# Reshaping a nanobody against UPF0235 protein HA274_00240

The target was UPF0235 protein HA274_00240, from the TACK group: MNLVETKDGTIMEVFVKPNQQQFKVALEGEEIVVFSTEEPAKNKANKEIIKELSRLFKTQVELASGATSREKKLAVKGLNKAETERIIRESGR

The starting nanobody, numbered sequentially along its chain: QVQLQESGGGLEQPGGSLRLSCATSGVTLSEYFMGWYRQAPGKQRELVATFLGRRVTEYADFVEGRFTISRDNAKNTVYLQMNGLRPEDTAVYYCHADPIYDPGGDDIEYWGQGTQVTVSS

Predicted starting complex, target first:
């Protein structure tokens, strides 16, 4: 699981699967996979991902890199690595 | 309450430049996806540019590197620098605010009244 703790929170690296029926976050091996309902060629996917992850972590999430890539780095504000990992594992079931 | 006021539109020739401004009140800019949309007659409103994070931005493909979104947090103002203007850029340009994380709210988006940009053919 690719998590890097910073002074302001945790950066996570995710892989995005677009065009899914429901938004969810899951682990596939060591990879954090974000299932987005939006098409990859439209600007709506990045907003969906950021909004839904902000709701999941109950804090602001920002896109740090990868706006045009399925591989994205997202900054989770105010959570450490252990807290971030716990929430991801719980959402994956 | 959130208010967005655009300015800086006008008439330009092809290849010309304009700088649009969006003065905001009732908004902490870093808590919203601040962006610009446009609507030409008979067309649906479409994204031009938006912030996705502190420094990360997203542009529509048709921008082709000609426009730059920026902001000044001290002035609560968002800008769109438009260079290399073309007749197909003719539209009403709208400032937009979309909350990033709104735990108790309805995820209400806010729009300005718009500013007309006209590029002669």
């Amino acid at each position: 699981m690719n998590l890097v703790e910073t002074k302001d929170g945790t950066i996570m690296e995710v892989f995005v699967k677009p065009n899914q029926q429901q938004f969810k976050v899951a682990l596939e091996g060591e990879e954090i996979v974000v299932f987005s309902t939006e098409e990859p060629a439209k600007n709506k996917a990045n907003k969906e991902i950021i909004k839904e992850l902000s709701r999941l972590f109950k804090t602001q999430v920002e896109l740090a890199s990868g706006a045009t890539s399925r591989e994205k780095k997202l900054a989770v504000k105010g959570l450490n690595k252990a807290e971030t990992e716990r929430i991801i594992r719980e959402s994956g079931r | 309450q959130v208010q967005l006021q655009e300015s800086g539109g006008g008439l330009e020739q092809p290849g010309g430049s304009l700088r649009l401004s969006c003065a905001t009140s009732g908004v902490t800019l870093s808590e919203y996806f601040m962006g610009w949309y446009r609507q030409a007659p008979g067309k649906q409103r479409e994204l031009v540019a938006t912030f996705l994070g502190r420094r990360v931005t997203e542009y529509a493909d048709f921008v082709e590197g000609r426009f730059t979104i920026s902001r000044d947090n001290a002035k609560n103002t968002v800008y769109l620098q438009m260079n290399g203007l073309r007749p197909e850029d003719t539209a009403v340009y709208y400032c937009h605010a979309d909350p990033i994380y709104d735990p108790g709210g309805d995820d209400i988006e806010y729009w300005g009244q718009g500013t007309q940009v006209t590029v002669s053919s």

Every structure here was computed, and every verdict on binding came from scoring those predicted interfaces, not from measurement.

## The target's helix and neighboring strand

The first step made two replacements, F to Q at position 33 in CDR1 and L to Y at position 52 in CDR2. The pair came out far behind in the prediction. F33 had rested against the target's K47, I50 and K51, which the polar glutamine only grazed. Y52 reached more of the target but lost leucine's backbone hydrogen bond to its L63. Either loss could have mattered.

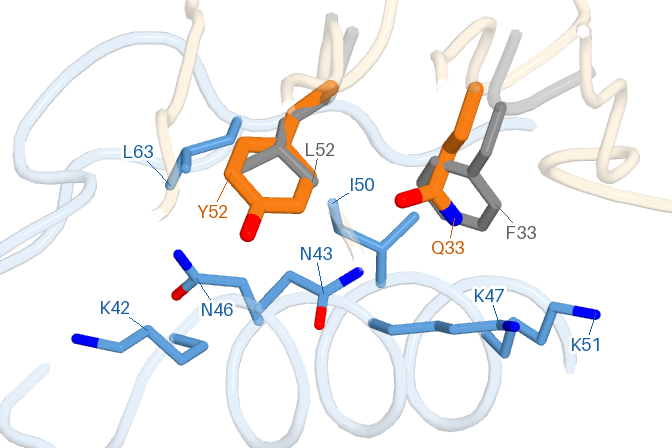
Q replacing F33 and Y replacing L52 near the target's N46, K47, I50, K51 and L63, with old side chains gray, new ones orange and target residues blue. Only one of the repeated predictions is pictured each time, with dashes for its possible hydrogen bonds; some don't hold up in repeat predictions, and the text doesn't count them.

Next came L to V at position 52 and Y to F at position 101 in CDR3, and the design was predicted to bind worse. Leucine had nestled against the target's N46, I50 and L63, while the shorter valine hardly reached I50 and L63 and lost the backbone bond. F101 stayed against the target but, lacking a hydroxyl, gave up tyrosine's hydrogen bond to the target's K58 backbone.

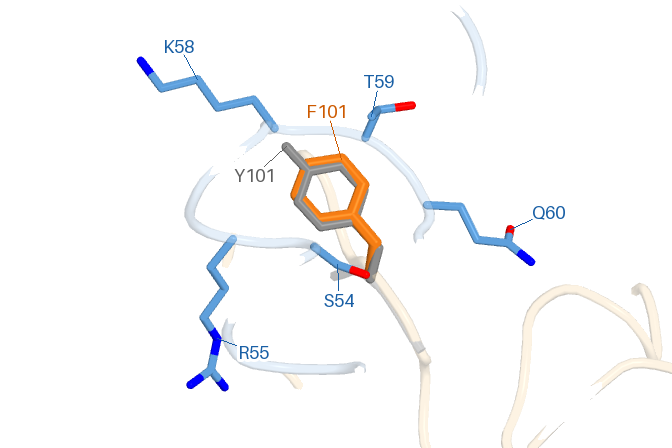
F replacing Y101 beside the target's S54, R55, K58 and T59.

Changing S to G at position 30 and Y to W at position 101 left the score about level. The binder's residue 30 bonded to the target's Q60 through its backbone, which glycine could do too. Tryptophan lay along the target's S54, R55, K58 and T59, apparently an adequate substitute even without the bond to K58.

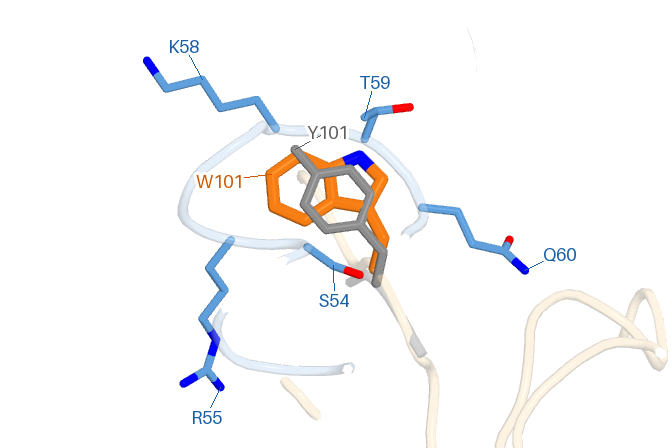
W replacing Y101 beside the target's S54, R55, K58 and T59.

The calculation strongly disfavored the next pair, L to T at position 52 and Y to V at position 101. No reliable bound arrangement emerged, so there were no new contacts to inspect. Shrinking both side chains may have removed too much nonpolar surface.

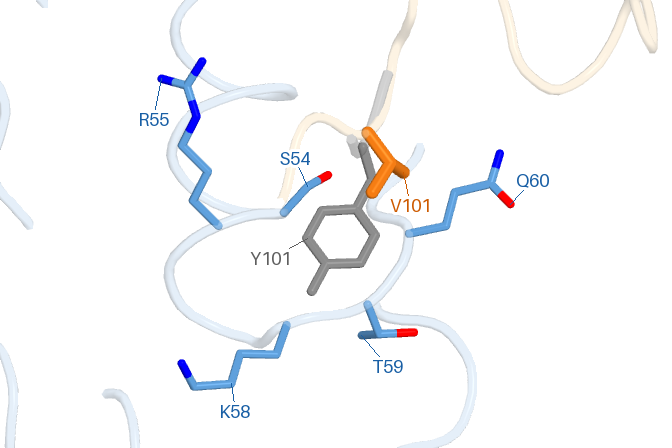
V replacing Y101, with the target's S54, R55, K58 and T59.

## The CDR2 and CDR3 loops

With R to T at position 55 and P to L at position 99, the nanobody came out ahead in the prediction. The contacts did not explain why: the binder's residue 55 had no consistent partner before or after, and residue 99 still only brushed the target's K51. Both replacements entered the parent sequence.

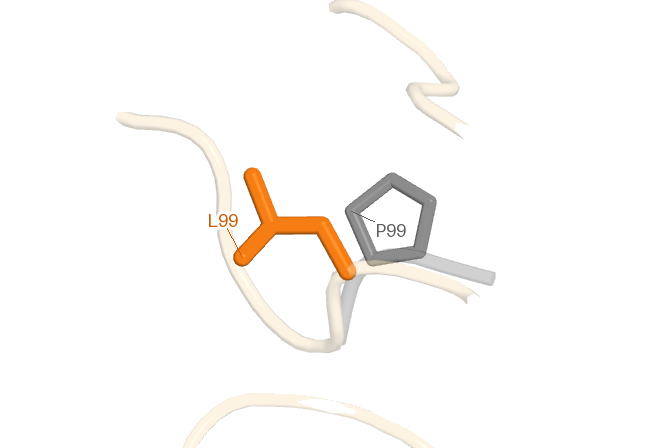
L replacing P99, with no target residue near enough to be drawn.

The following step combined G to I at position 53 with Y to D at position 101, and was much less likely to bind, by the model. It gave no trustworthy complex. The glycine had sat lightly against the target's E62 and L63, where isoleucine may not have fitted, and aspartate offered little to replace tyrosine's broad ring.

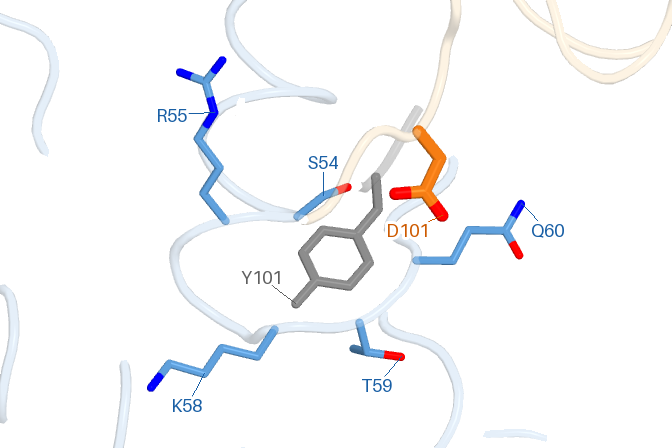
D replacing Y101, with the target's S54, R55, K58 and T59.

F to L at position 33, together with D to R at position 106, proved superior by the score. Leucine kept a nonpolar surface against the target's K47 and I50, though not K51. D106 had skimmed the target's R55, whereas arginine found no lasting partner. Meanwhile the binder's I100 gained contact with E62, and its Y101 with Q60. CDR3 may have settled better, but neither replacement could be credited alone. Both joined the parent sequence.

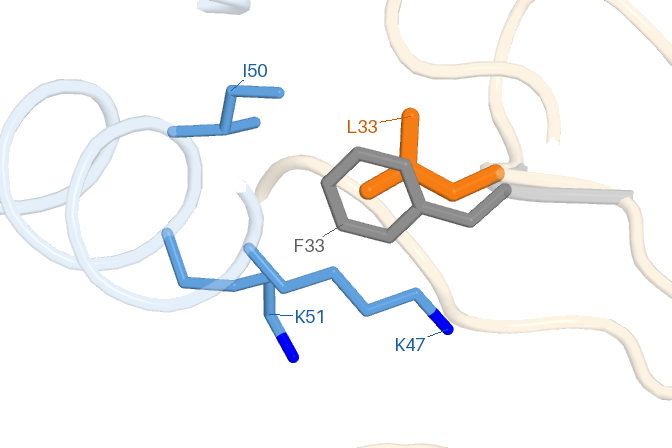
L replacing F33 beside the target's K47, I50 and K51.

The prediction hardly moved for R to P at position 54 and Y to H at position 101. Proline leaned on the target's E62, which arginine had only grazed. Histidine kept most of tyrosine's contacts and hydrogen-bonded to the backbone of the target's S54 and K58, suggesting that a smaller, polar ring also suited this site.

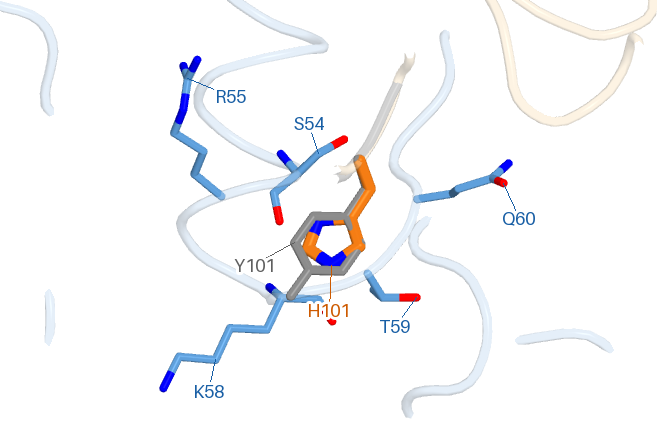
H replacing Y101 beside the target's S54, K58, T59 and Q60.

## Charged residues and the strand edge

Y to N at position 59 and D to N at position 98 made a design predicted to bind far worse. D98 had formed salt bridges with the target's K47 and K51, while neutral asparagine merely lay against K51. The binder's L52 also lost its I50 contact and its backbone bond to L63. Its residue 59 had no regular target contact in either form, though an indirect effect remained possible.

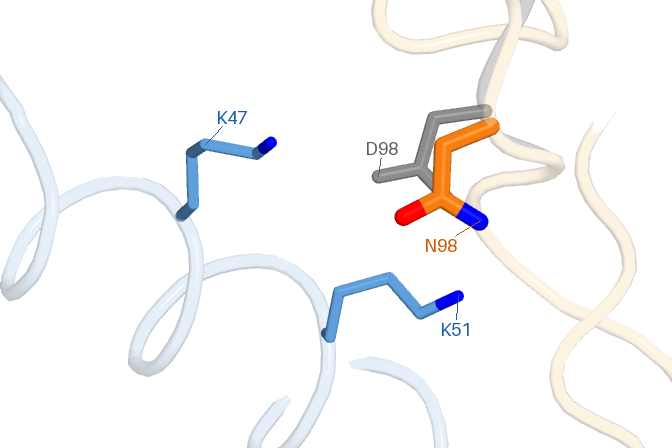
N replacing D98 near the target's K47 and K51.

Two glutamates, R to E at position 54 and L to E at position 99, were neither favored nor disfavored. The binder's E54 made a backbone hydrogen bond to the target's E62, and E99 remained at the fringe of K51 without forming a salt bridge. Charge seemed to count for little at these peripheral positions.

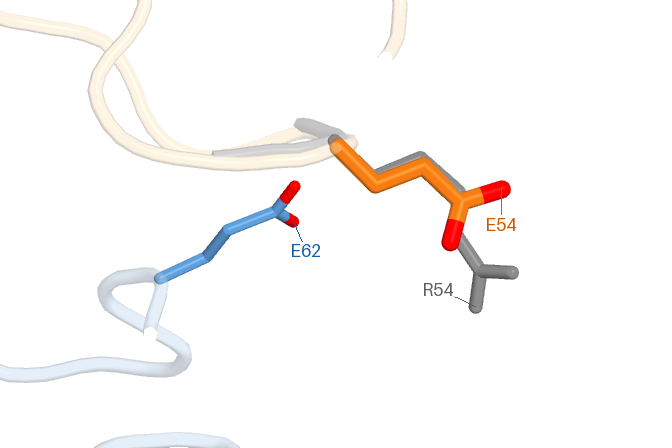
E replacing R54 near the target's E62.

After L to P at position 52 and T to D at position 57, the design was inferior by the score. Proline retained the backbone bond and contact with the target's L63 but no longer reached N46 or I50. The binder's residue 57 only skimmed A67 either way. The backbone bond alone, it seemed, was not enough.

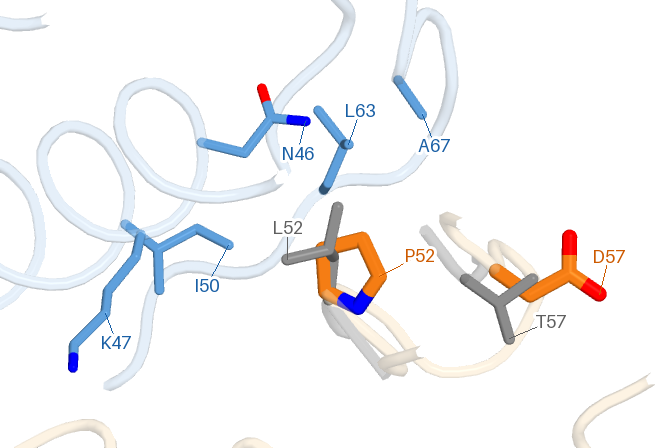
P replacing L52 and D replacing T57 near the target's N46, I50, L63 and A67.

L to G at position 52, paired with Y to K at position 59, fell behind the parent sequence in the prediction. With no side chain, G52 scarcely met the target's L63, and the binder's V56 lost L63 and A64. The new lysine just brushed the target's N43. A fresh salt bridge from the binder's R54 to E62 apparently could not compensate.

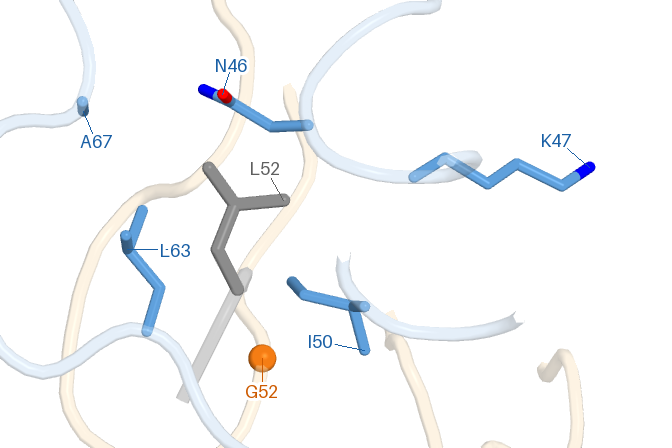
G replacing L52 near the target's N46, I50 and L63.

## Around the target's Q60 and E62

The calculation disfavored E to N at position 58 combined with I to D at position 100. The binder's E58 had touched the target's N43 and hydrogen-bonded to N46, but the shorter asparagine only grazed K42 and N43. Isoleucine had lain against the target's Q60 and E62. Aspartate kept Q60 and gained a backbone bond to the target's S54, yet put a negative charge near E62, a plausible source of repulsion.

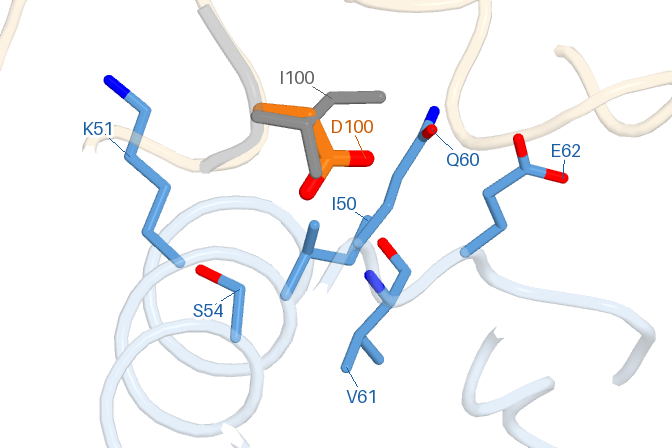
D replacing I100 near the target's S54, Q60 and E62.

S to G at position 30 returned, now with Y to F at position 101, and the design scored about the same as the parent sequence. The backbone bond to the target's Q60 survived, and phenylalanine kept tyrosine's contacts except for the target's R55. In hindsight, valine at 52 was the likelier culprit in the second step.

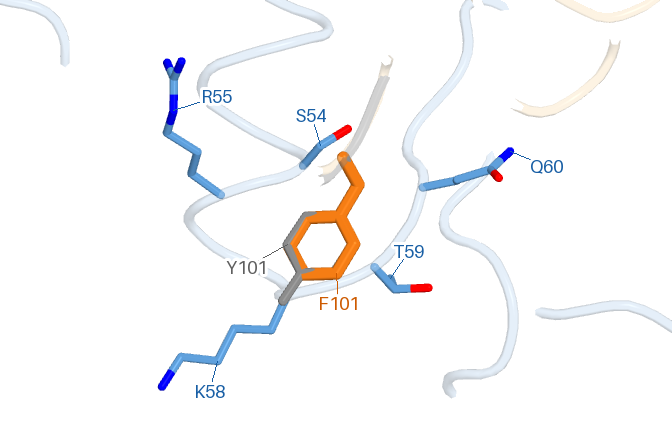
F replacing Y101 beside the target's S54, K58, T59 and Q60.

L to R at position 99 and I to F at position 100 made no clear difference to predicted binding. Arginine, like leucine, stayed at the margin of the target's K51. The phenylalanine ring added the target's I50 and V61 to isoleucine's contacts, but the binder's Y101 lost Q60, perhaps offsetting the gain.

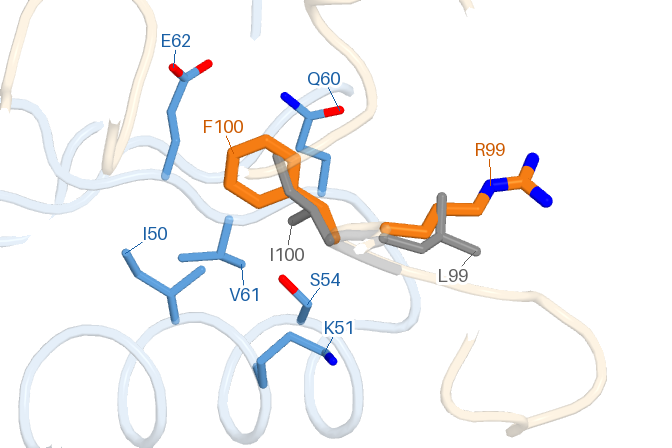
F replacing I100 and R replacing L99 near the target's I50, K51, Q60, V61 and E62.

D to L at position 98 with I to Y at position 100 was about as likely to bind as the parent sequence, by the model. Leucine traded the salt bridges for simple contact with the target's K51, while tyrosine spread over its I50, Q60, V61 and E62. Either the ring compensated, or those bridges mattered less than the earlier asparagine result had implied.

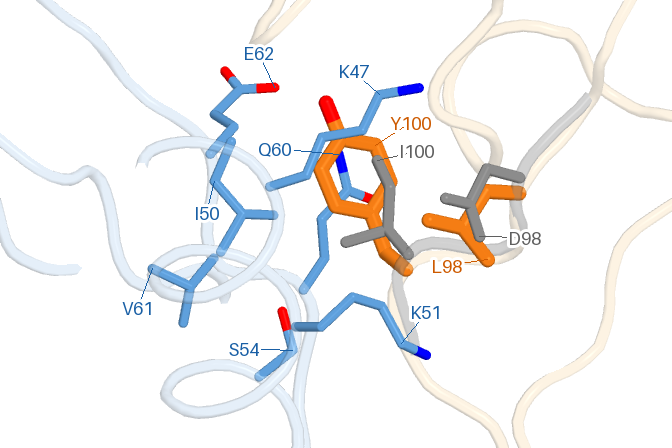
Y replacing I100 and L replacing D98 near the target's K47, I50, K51, Q60 and E62.

## The whole interface

The best design carried F to L at position 33, R to T at position 55, P to L at position 99 and D to R at position 106. It was predicted to bind far better than the start, with a confidently modelled interface.

Its sequence: QVQLQESGGGLEQPGGSLRLSCATSGVTLSEYLMGWYRQAPGKQRELVATFLGRTVTEYADFVEGRFTISRDNAKNTVYLQMNGLRPEDTAVYYCHADLIYDPGGRDIEYWGQGTQVTVSS

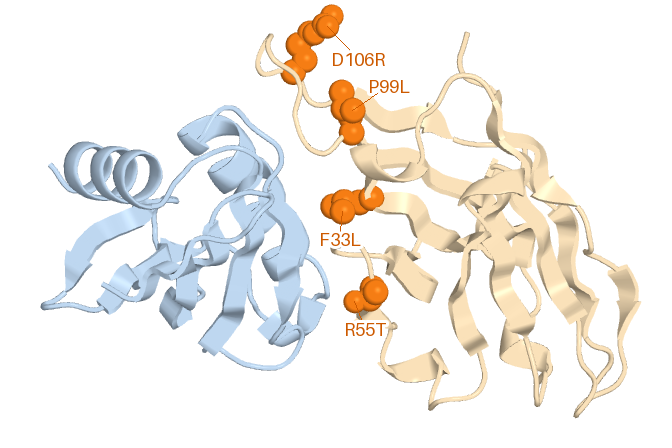
The final complex, with the target pale blue, the binder pale orange and side chains that differ from the start shown as orange spheres.

Although replacements always came in pairs, patterns emerged. The predictions favored leucine at binder position 52, touching the target's N46, I50 and L63 and bonding to the L63 backbone; every alternative tried belonged to a losing design. They also favored a nonpolar side chain at 33 against K47 and I50, isoleucine or an aromatic at 100 beside Q60 and E62, and a ring at 101 along the target's S54, K58 and T59.

Polar contacts surrounded this core: the binder's Y37 with K47, E58 with N46, D98 with both K47 and K51, and D107 with K51. Binder positions 30, 54 and 99 tolerated varied chemistry. The models argued against glutamine at 33, asparagine at 58, asparagines at 59 and 98 together, aspartate at 100, isoleucine at 53, and small side chains without a ring at 101.